# Refining a helical minibinder against an ABC transporter domain

The starting design was a 71-residue minibinder whose two helices, joined by a short loop, lay along a helical surface of its target, an ABC transporter C-terminal domain-containing protein from Akkermansia.

Target sequence: MERDQALASSAASAVSGAADPGAGADRKARRRMEAEIRQKKARLLRPLQEKLEQLEAEIARLETEKTEIASQLERPEVAADTEAVMELTTRFQQADRQLETCFTQWADLSEKIEETEARIEEEAERNVSGN

Starting binder sequence: MTDRRLERLLRIARIILDADRERREAAERIARQGPPAVRLWLRILRESADRAGRYIEAILRLIERRERRSR

In silico complex, binder last:
Amino acid sequence: MERDQALASSAASAVSGAADPGAGADRKARRRMEAEIRQKKARLLRPLQEKLEQLEAEIARLETEKTEIASQLERPEVAADTEAVMELTTRFQQADRQLETCFTQWADLSEKIEETEARIEEEAERNVSGN
Amino acid sequence: MTDRRLERLLRIARIILDADRERREAAERIARQGPPAVRLWLRILRESADRAGRYIEAILRLIERRERRSR
């Protein structure tokens, strides 16, 4: 209640042009708060983004490995070699298990990044409102 | 900010789909050679394609969640 009235009085006081000292202080305070939010996002989100990039690179590597294995099985001399086929099949299945784990982690981290950004924005709104 | 995350989601989807396409083309070439390895390999590639489908569905779910937040 008192906060809303004080904000309205401050806005009414800031009716003059660009040289208004009250308007200048309000703009400076707003810019400082916005900079603090950007810095907090960078600090909290950057390690998550770096991990996400690592997971994406590993997904790409595993997909390439599976494609290379498929390419080997196209060769008739390989396809006729039962032991080679079994070994390549085992490697393909291992890559699939790793890929499943990696993609699950990637999806969870993608959601965590969204949640973290939303929490930072909620905290920023609460601080502006004086909570 | 939102556009960059959407681009990232679409990029990983493209990696998965491109790899799946290449392996499906390989499976078709293997099938033309015939014989005994074909059944095992076709089953493995079907399972791999099913995984790719699940990954794309999960990515779509993430995109849809983002769009709801942007409203």
């Amino acid at each position: 209640m008192e906060r809303d009235q004080a904000l309205a009085s401050s806005a009414a006081s800031a009716v003059s042009g660009a040289a208004d000292p009250g308007a200048g202080a309000d703009r400076k305070a707003r810019r400082r708060m916005e900079a603090e939010i950007r810095q907090k996002k960078a600090r909290l989100l950057r390690p998550l983004q770096e991990k996400l990039e690592q997971l994406e690179a590993e997904i790409a590597r595993l997909e390439t490995e599976k494609t290379e294995i498929a390419s080997q099985l196209e060769r008739p001399e390989v396809a006729a070699d039962t032991e080679a086929v079994m070994e390549l099949t085992t490697r393909f299945q291992q890559a699939d298990r790793q890929l499943e784990t990696c993609f699950t982690q990637w999806a969870d981290l993608s959601e965590k990044i969204e949640e973290t950004e939303a929490r930072i924005e909620e905290e920023a709104e609460r601080n502006v409102s004086g909570n | 900010m939102t556009d960059r995350r959407l681009e990232r989601l679409l990029r990983i989807a493209r990696i998965i789909l491109d790899a799946d396409r290449e392996r499906r083309e390989a499976a078709e070439r293997i099938a033309r050679q015939g014989p005994p390895a074909v059944r095992l390999w076709l089953r493995i590639l079907r399972e791999s394609a099913d995984r790719a489908g699940r990954y794309i569905e999960a990515i779509l779910r993430l995109i849809e969640r983002r769009e709801r937040r942007s409203r």

The binder's first helix ran mainly along the target from Glu53 to Glu74, and its second returned from Thr89 to Glu114. Binder arginines faced acidic side chains, while nonpolar residues met the target's Leu73, Phe92, Phe103 and Trp106.

All structures and changes in binding described here came from prediction, not measurement. Each variant was made from, and compared with, the best design so far, called the template.

## Charged contacts on both helices

The first mutation, Arg65Lys, replaced a second-helix arginine that formed a salt bridge with target Glu111. Its predicted effect was to strengthen binding. Lysine made the same bridge, so the contacts did not explain the gain. This variant became the template.

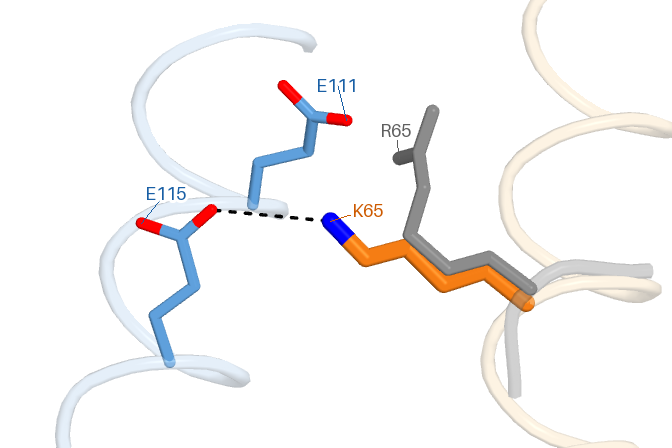
Arg65Lys is shown beside target Glu111 and Glu115, with the old side chain gray, the new one orange and target residues blue. Each close-up shows one of several predicted models, with close polar atoms joined by dashes; the discussion ignores those that don't recur across predictions.

In Arg23Ala/Ile30Glu/Arg69Asn, the most connected residue replaced was first-helix Arg23, which paired with target Glu63, hydrogen-bonded to that residue's backbone and to Thr67, and lay against Lys66 and Phe92. Ile30 touched target Leu73 and Glu74, and Arg69 paired with target Glu114. Predicted affinity worsened sharply. The binder could not be placed reliably, so no new contacts could be read. Removing the Arg23 network or putting an acid near target Glu74 could each have contributed.

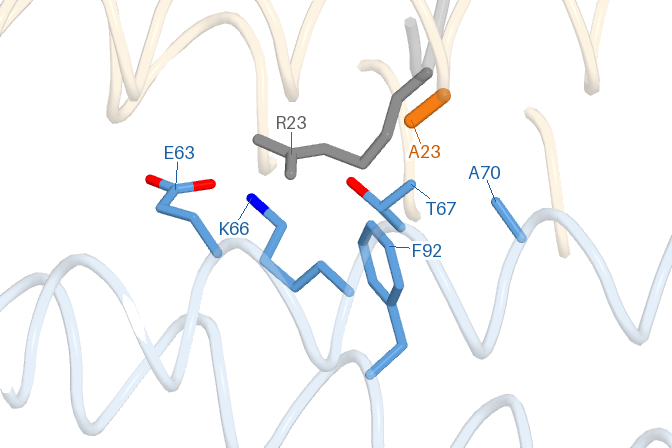
Arg23Ala is shown with target Glu63, Lys66, Thr67 and Phe92.

Lys65Leu exchanged the lysine paired with target Glu111 for a nonpolar residue. Carrying it, the modelled complex appeared about as stable as the template. Leucine found no lasting partner, suggesting that this bridge contributed little. Lys65 was retained.

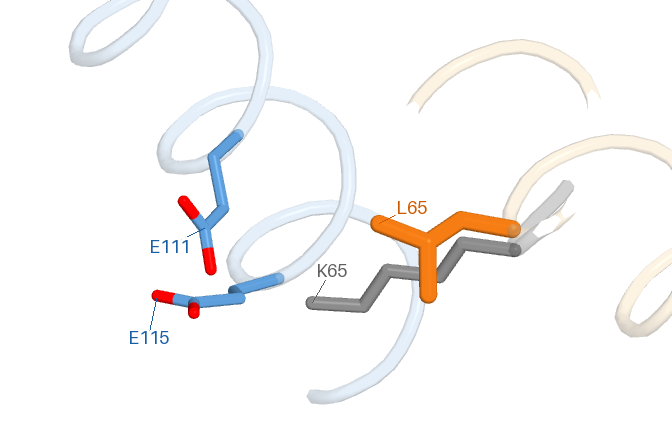
Lys65Leu is shown near target Glu111 and Glu115.

## The nonpolar face of the second helix

Ile59Phe enlarged a binder side chain resting on target Phe103 and Trp106. What it did to predicted binding was weaken it greatly. The new ring touched only Trp106, and binder Tyr55 and Trp41 lost their hydrogen bonds to target Glu100 and Thr89, respectively. Phenylalanine was probably too bulky here and disturbed the seating of the helix.

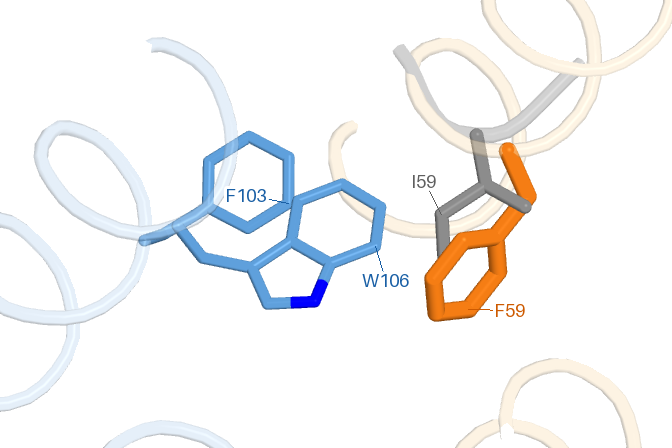
Ile59Phe is shown against target Phe103 and Trp106.

Leu40Val/Trp41Phe altered the start of the same helix. Leu40 only grazed target Thr89, whereas Trp41 hydrogen-bonded to it and lay among target Ile69, Leu73, Leu88 and Phe92. Computed affinity improved, and both mutations entered the template.

Val40 made no persistent contact. Phe41 gave up the hydrogen bond and Leu88 but reached target Ala70, while binder Val38, Ile44 and Leu62 gained contacts with target Ala79, Gln93 and Ala107, respectively. The smaller side chains may have let the helix settle more closely, although neither mutation was tested alone.

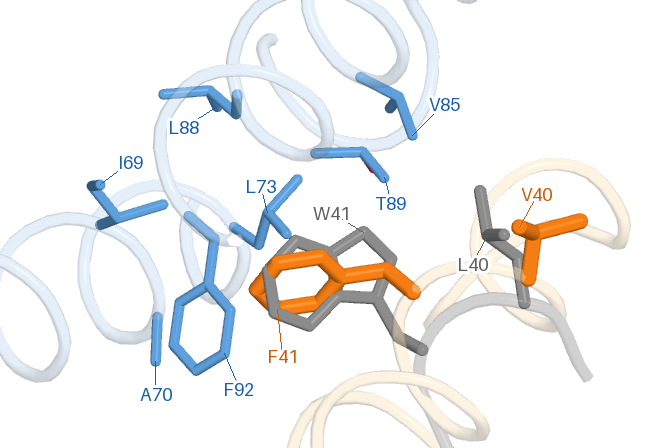
Leu40Val/Trp41Phe is shown with target Ile69, Ala70, Leu73, Thr89 and Phe92.

## The middle of the interface and its flanks

Arg5Gln/Arg23Lys/Ala58Pro changed an arginine paired with target Glu114 and Glu117, the arginine at target Glu63, and an alanine against target Phe103. With these mutations, the modelled complex appeared far less stable than the template. No dependable binding arrangement emerged. Proline, which cannot donate a backbone hydrogen bond, may have disrupted the second helix, but its effect was not isolated.

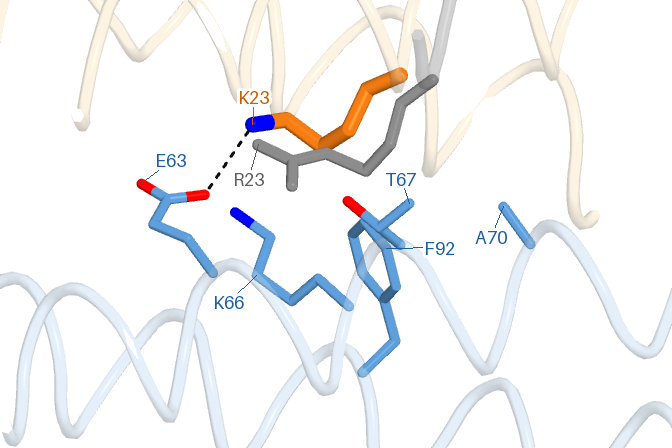
Arg23Lys is shown among target Glu63, Lys66, Thr67 and Phe92.

Ile30Pro/Arg51Met/Arg66Lys replaced the isoleucine on target Leu73 and Glu74, and arginines paired with target Asp96 and Glu114. The predicted effect was to weaken binding severely. Pro30 kept only Leu73, Met51 merely brushed target Asp96 and Glu100, and Lys66 preserved its bridge. Binder Ile16 also left target Phe103. Distortion of the first helix by proline and loss of the charge at position 51 were both plausible causes.

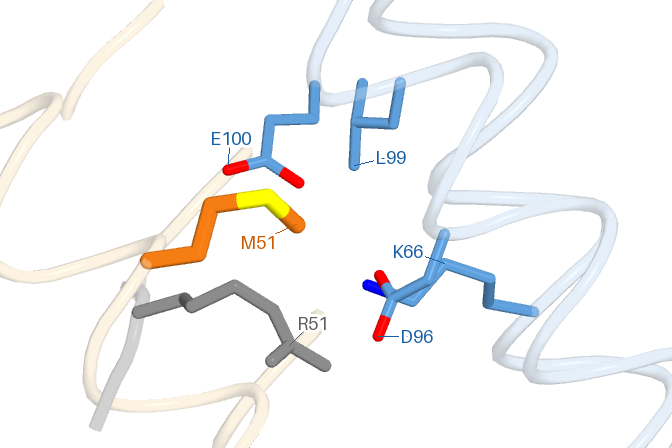
Arg51Met is shown with target Lys66, Asp96, Leu99 and Glu100.

Arg8Gln/Arg23Lys/Tyr55Lys changed arginines paired with target Glu56 and Glu63, together with a tyrosine lying across target Leu99, Glu100 and Phe103. Predicted affinity was roughly maintained, and the template stayed. Gln8 made only glancing contacts, but Lys23 kept the Glu63 bridge, and Lys55 paired with Glu100 while still touching Leu99 and Phe103. Lysine's hydrocarbon stem and charged tip apparently let it serve both purposes. The result also suggested that Arg23Lys alone had not caused the earlier loss.

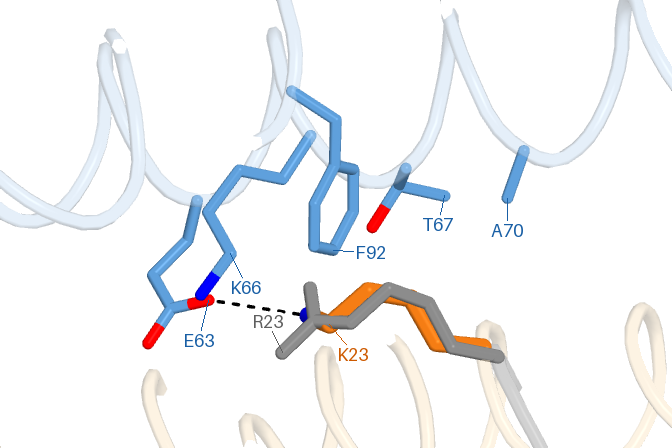
Arg23Lys is shown facing target Glu63, Lys66, Thr67 and Ala70.

Arg23Asp/Phe41Met reversed the charge facing target Glu63 and removed the ring lying on target Leu73, Thr89 and Phe92. Bearing this pair, the computed complex looked much less stable than the template. Its geometry was too uncertain to assign contacts. Repulsion between binder Asp23 and target Glu63 was a likely factor, though methionine may have shared the blame.

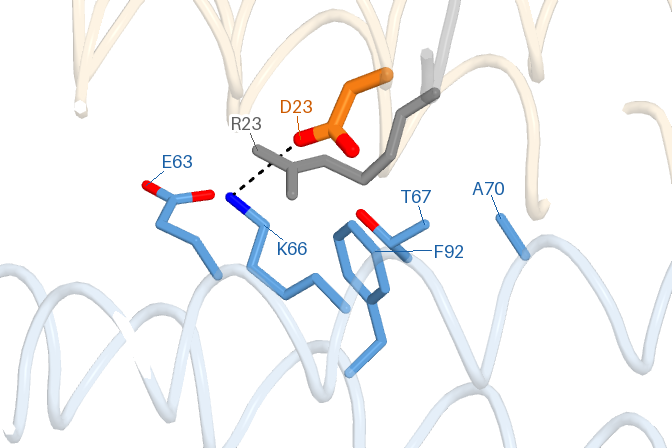
Arg23Asp is shown with target Glu63, Lys66, Thr67 and Phe92.

## The acidic rim and neighbouring nonpolar patches

Arg11Trp/Arg29Met/Lys65Glu replaced binder residues that formed salt bridges with target Glu56, Glu74 and Glu111, respectively. Their predicted effect was to leave binding much as it was, and they were not kept. Trp11 and Met29 rested against the same glutamates, Glu65 had no stable partner, and binder Arg4 gained a bridge to target Glu53. The original bridges were perhaps dispensable because water competes for exposed charges, or the new contacts may have compensated.

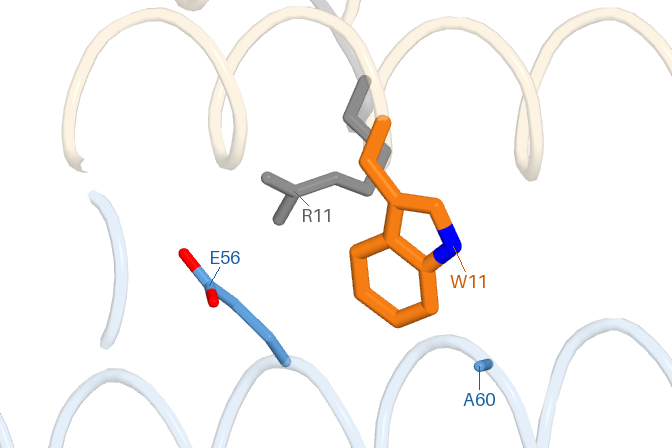
Arg11Trp is shown beside target Glu56 and Ala60.

Ile15Val/Phe41Leu trimmed a first-helix residue on target Ala60 and Glu63, and the ring spanning target Ile69, Ala70, Leu73, Thr89 and Phe92. Computed affinity fell steeply. Val15 kept its partners, but Leu41 reached only Leu73, and binder Arg11 and Leu62 lost their respective links to target Glu56 and Ala107. Leucine's shape may have fitted poorly, or the two reductions together may have loosened the interface.

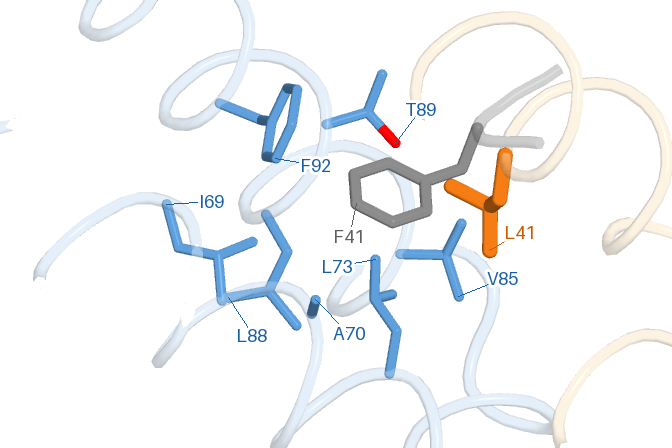
Phe41Leu is shown with target Ile69, Ala70, Leu73, Thr89 and Phe92.

Ala58Gly removed the binder methyl group touching target Phe103. Carrying it, the modelled complex seemed about as stable as the template. Glycine made no consistent contact, implying that the methyl group added little. Ala58 remained.

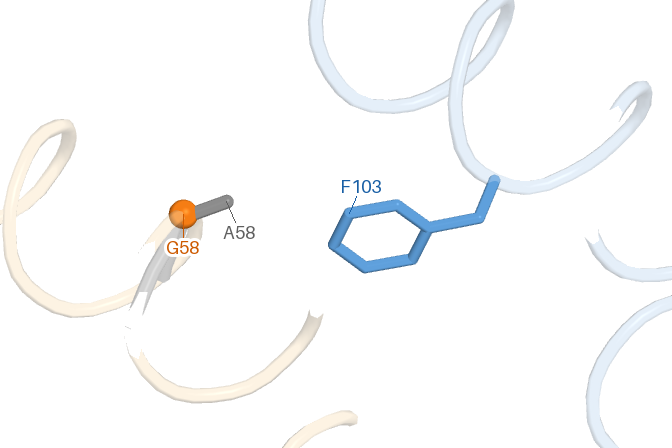
Ala58Gly is shown next to target Phe103.

## The helix ends and the connecting loop

Arg66Tyr replaced an arginine near the binder's C terminus that lay against target Glu114 and paired with its charge. What it did to predicted binding was leave it essentially unchanged. Tyrosine only skimmed Glu114, while binder Arg5 gained packing against that glutamate, possibly offsetting the loss. The template was kept.

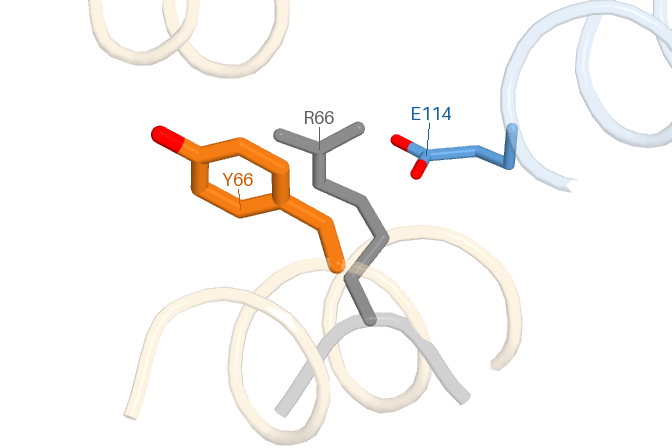
Arg66Tyr is shown beside target Glu114.

Leu9Lys/Gln33Met/Arg66Thr changed a first-helix leucine on target Trp106, a loop glutamine just within reach of target Glu74 and Pro76, and again the arginine at target Glu114. Predicted affinity improved, and this variant became the template.

Lys9 stayed against Trp106 and added a salt bridge to Glu114, Thr66 hydrogen-bonded to that same glutamate, and Met33 settled against Glu74. Lysine seemingly took over the charge pairing from position 66 without sacrificing packing, but the gain could not be assigned to any one mutation.

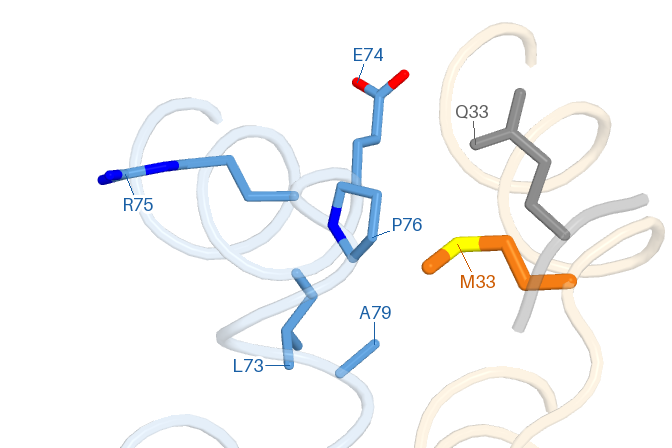
Gln33Met is shown with target Leu73, Glu74, Arg75, Pro76 and Ala79.

## Along the second helix

Arg51Gly/Ile59Leu removed the side chain paired with target Asp96 and reshaped the one on target Phe103 and Trp106. With both mutations, the modelled complex appeared less stable than the template. Leu59 kept both aromatic partners, whereas Gly51 held no contact, although binder Ser48 gained a hydrogen bond to Asp96. The lost bridge and glycine's low helix propensity offered the likeliest explanation, without clearing leucine.

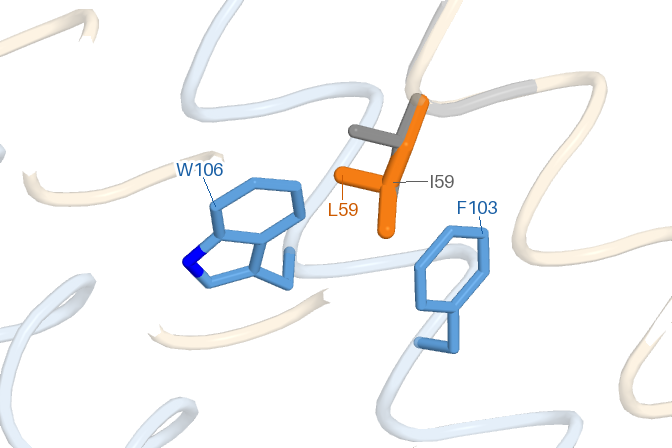
Ile59Leu is shown against target Phe103 and Trp106.

Phe41Ile replaced the ring that now touched target Ala70, Leu73, Thr89 and Phe92. Its predicted effect was to leave binding about the same, so Phe41 stayed. Ile41 contacted target Leu73 and Val85, while binder Pro36 reached target Ala80 and binder Arg51 paired with target Glu100. A ring therefore seemed unnecessary when other contacts formed, and its absence alone was unlikely to explain the result with Ile15Val/Phe41Leu.

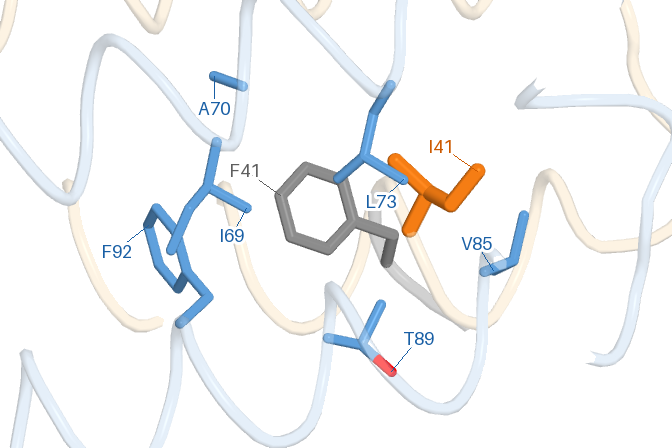
Phe41Ile is shown with target Leu73, Val85, Thr89 and Phe92.

## The whole interface

The best design carried Leu9Lys/Gln33Met/Leu40Val/Trp41Phe/Arg65Lys/Arg66Thr. It was predicted to bind far better than the starting design, with a confidently modelled interface.

Final binder sequence: MTDRRLERKLRIARIILDADRERREAAERIARMGPPAVRVFLRILRESADRAGRYIEAILRLIEKTERRSR

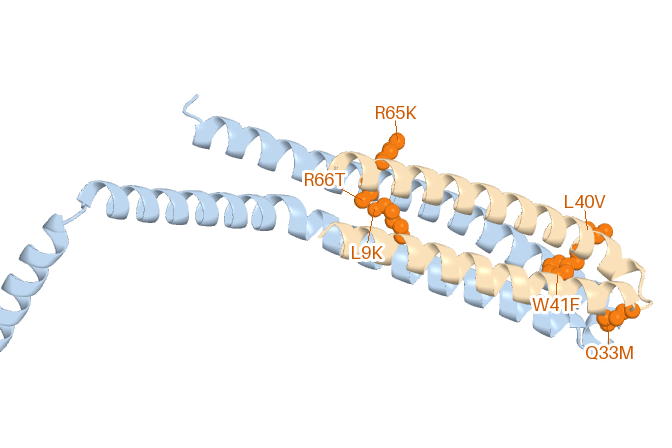
The final complex is shown with the target pale blue, the binder pale orange and side chains that differ from the start as orange spheres.

The predictions favored a binder with closely sized nonpolar side chains along two intact helices. At binder position 41, phenylalanine or isoleucine suited the patch around target Leu73. At position 59, isoleucine fitted target Phe103 and Trp106, where phenylalanine was strongly disfavored. Binder Ile15 and Ile30 were best retained, although they were only changed alongside other residues.

Around this core, the predictions favored long, positively charged binder side chains: arginine or lysine at 23 for target Glu63, arginine at 51 for target Asp96, and lysine at 9 spanning target Trp106 and Glu114, accompanied by Met33 and Thr66. Position 55 accepted tyrosine or lysine, and the salt bridges from positions 8, 11, 29, 65 and 66 appeared replaceable. The combinations to avoid were those that put proline in a helix, removed the positive charge at 23 or 51, or shrank positions 15 and 41 together.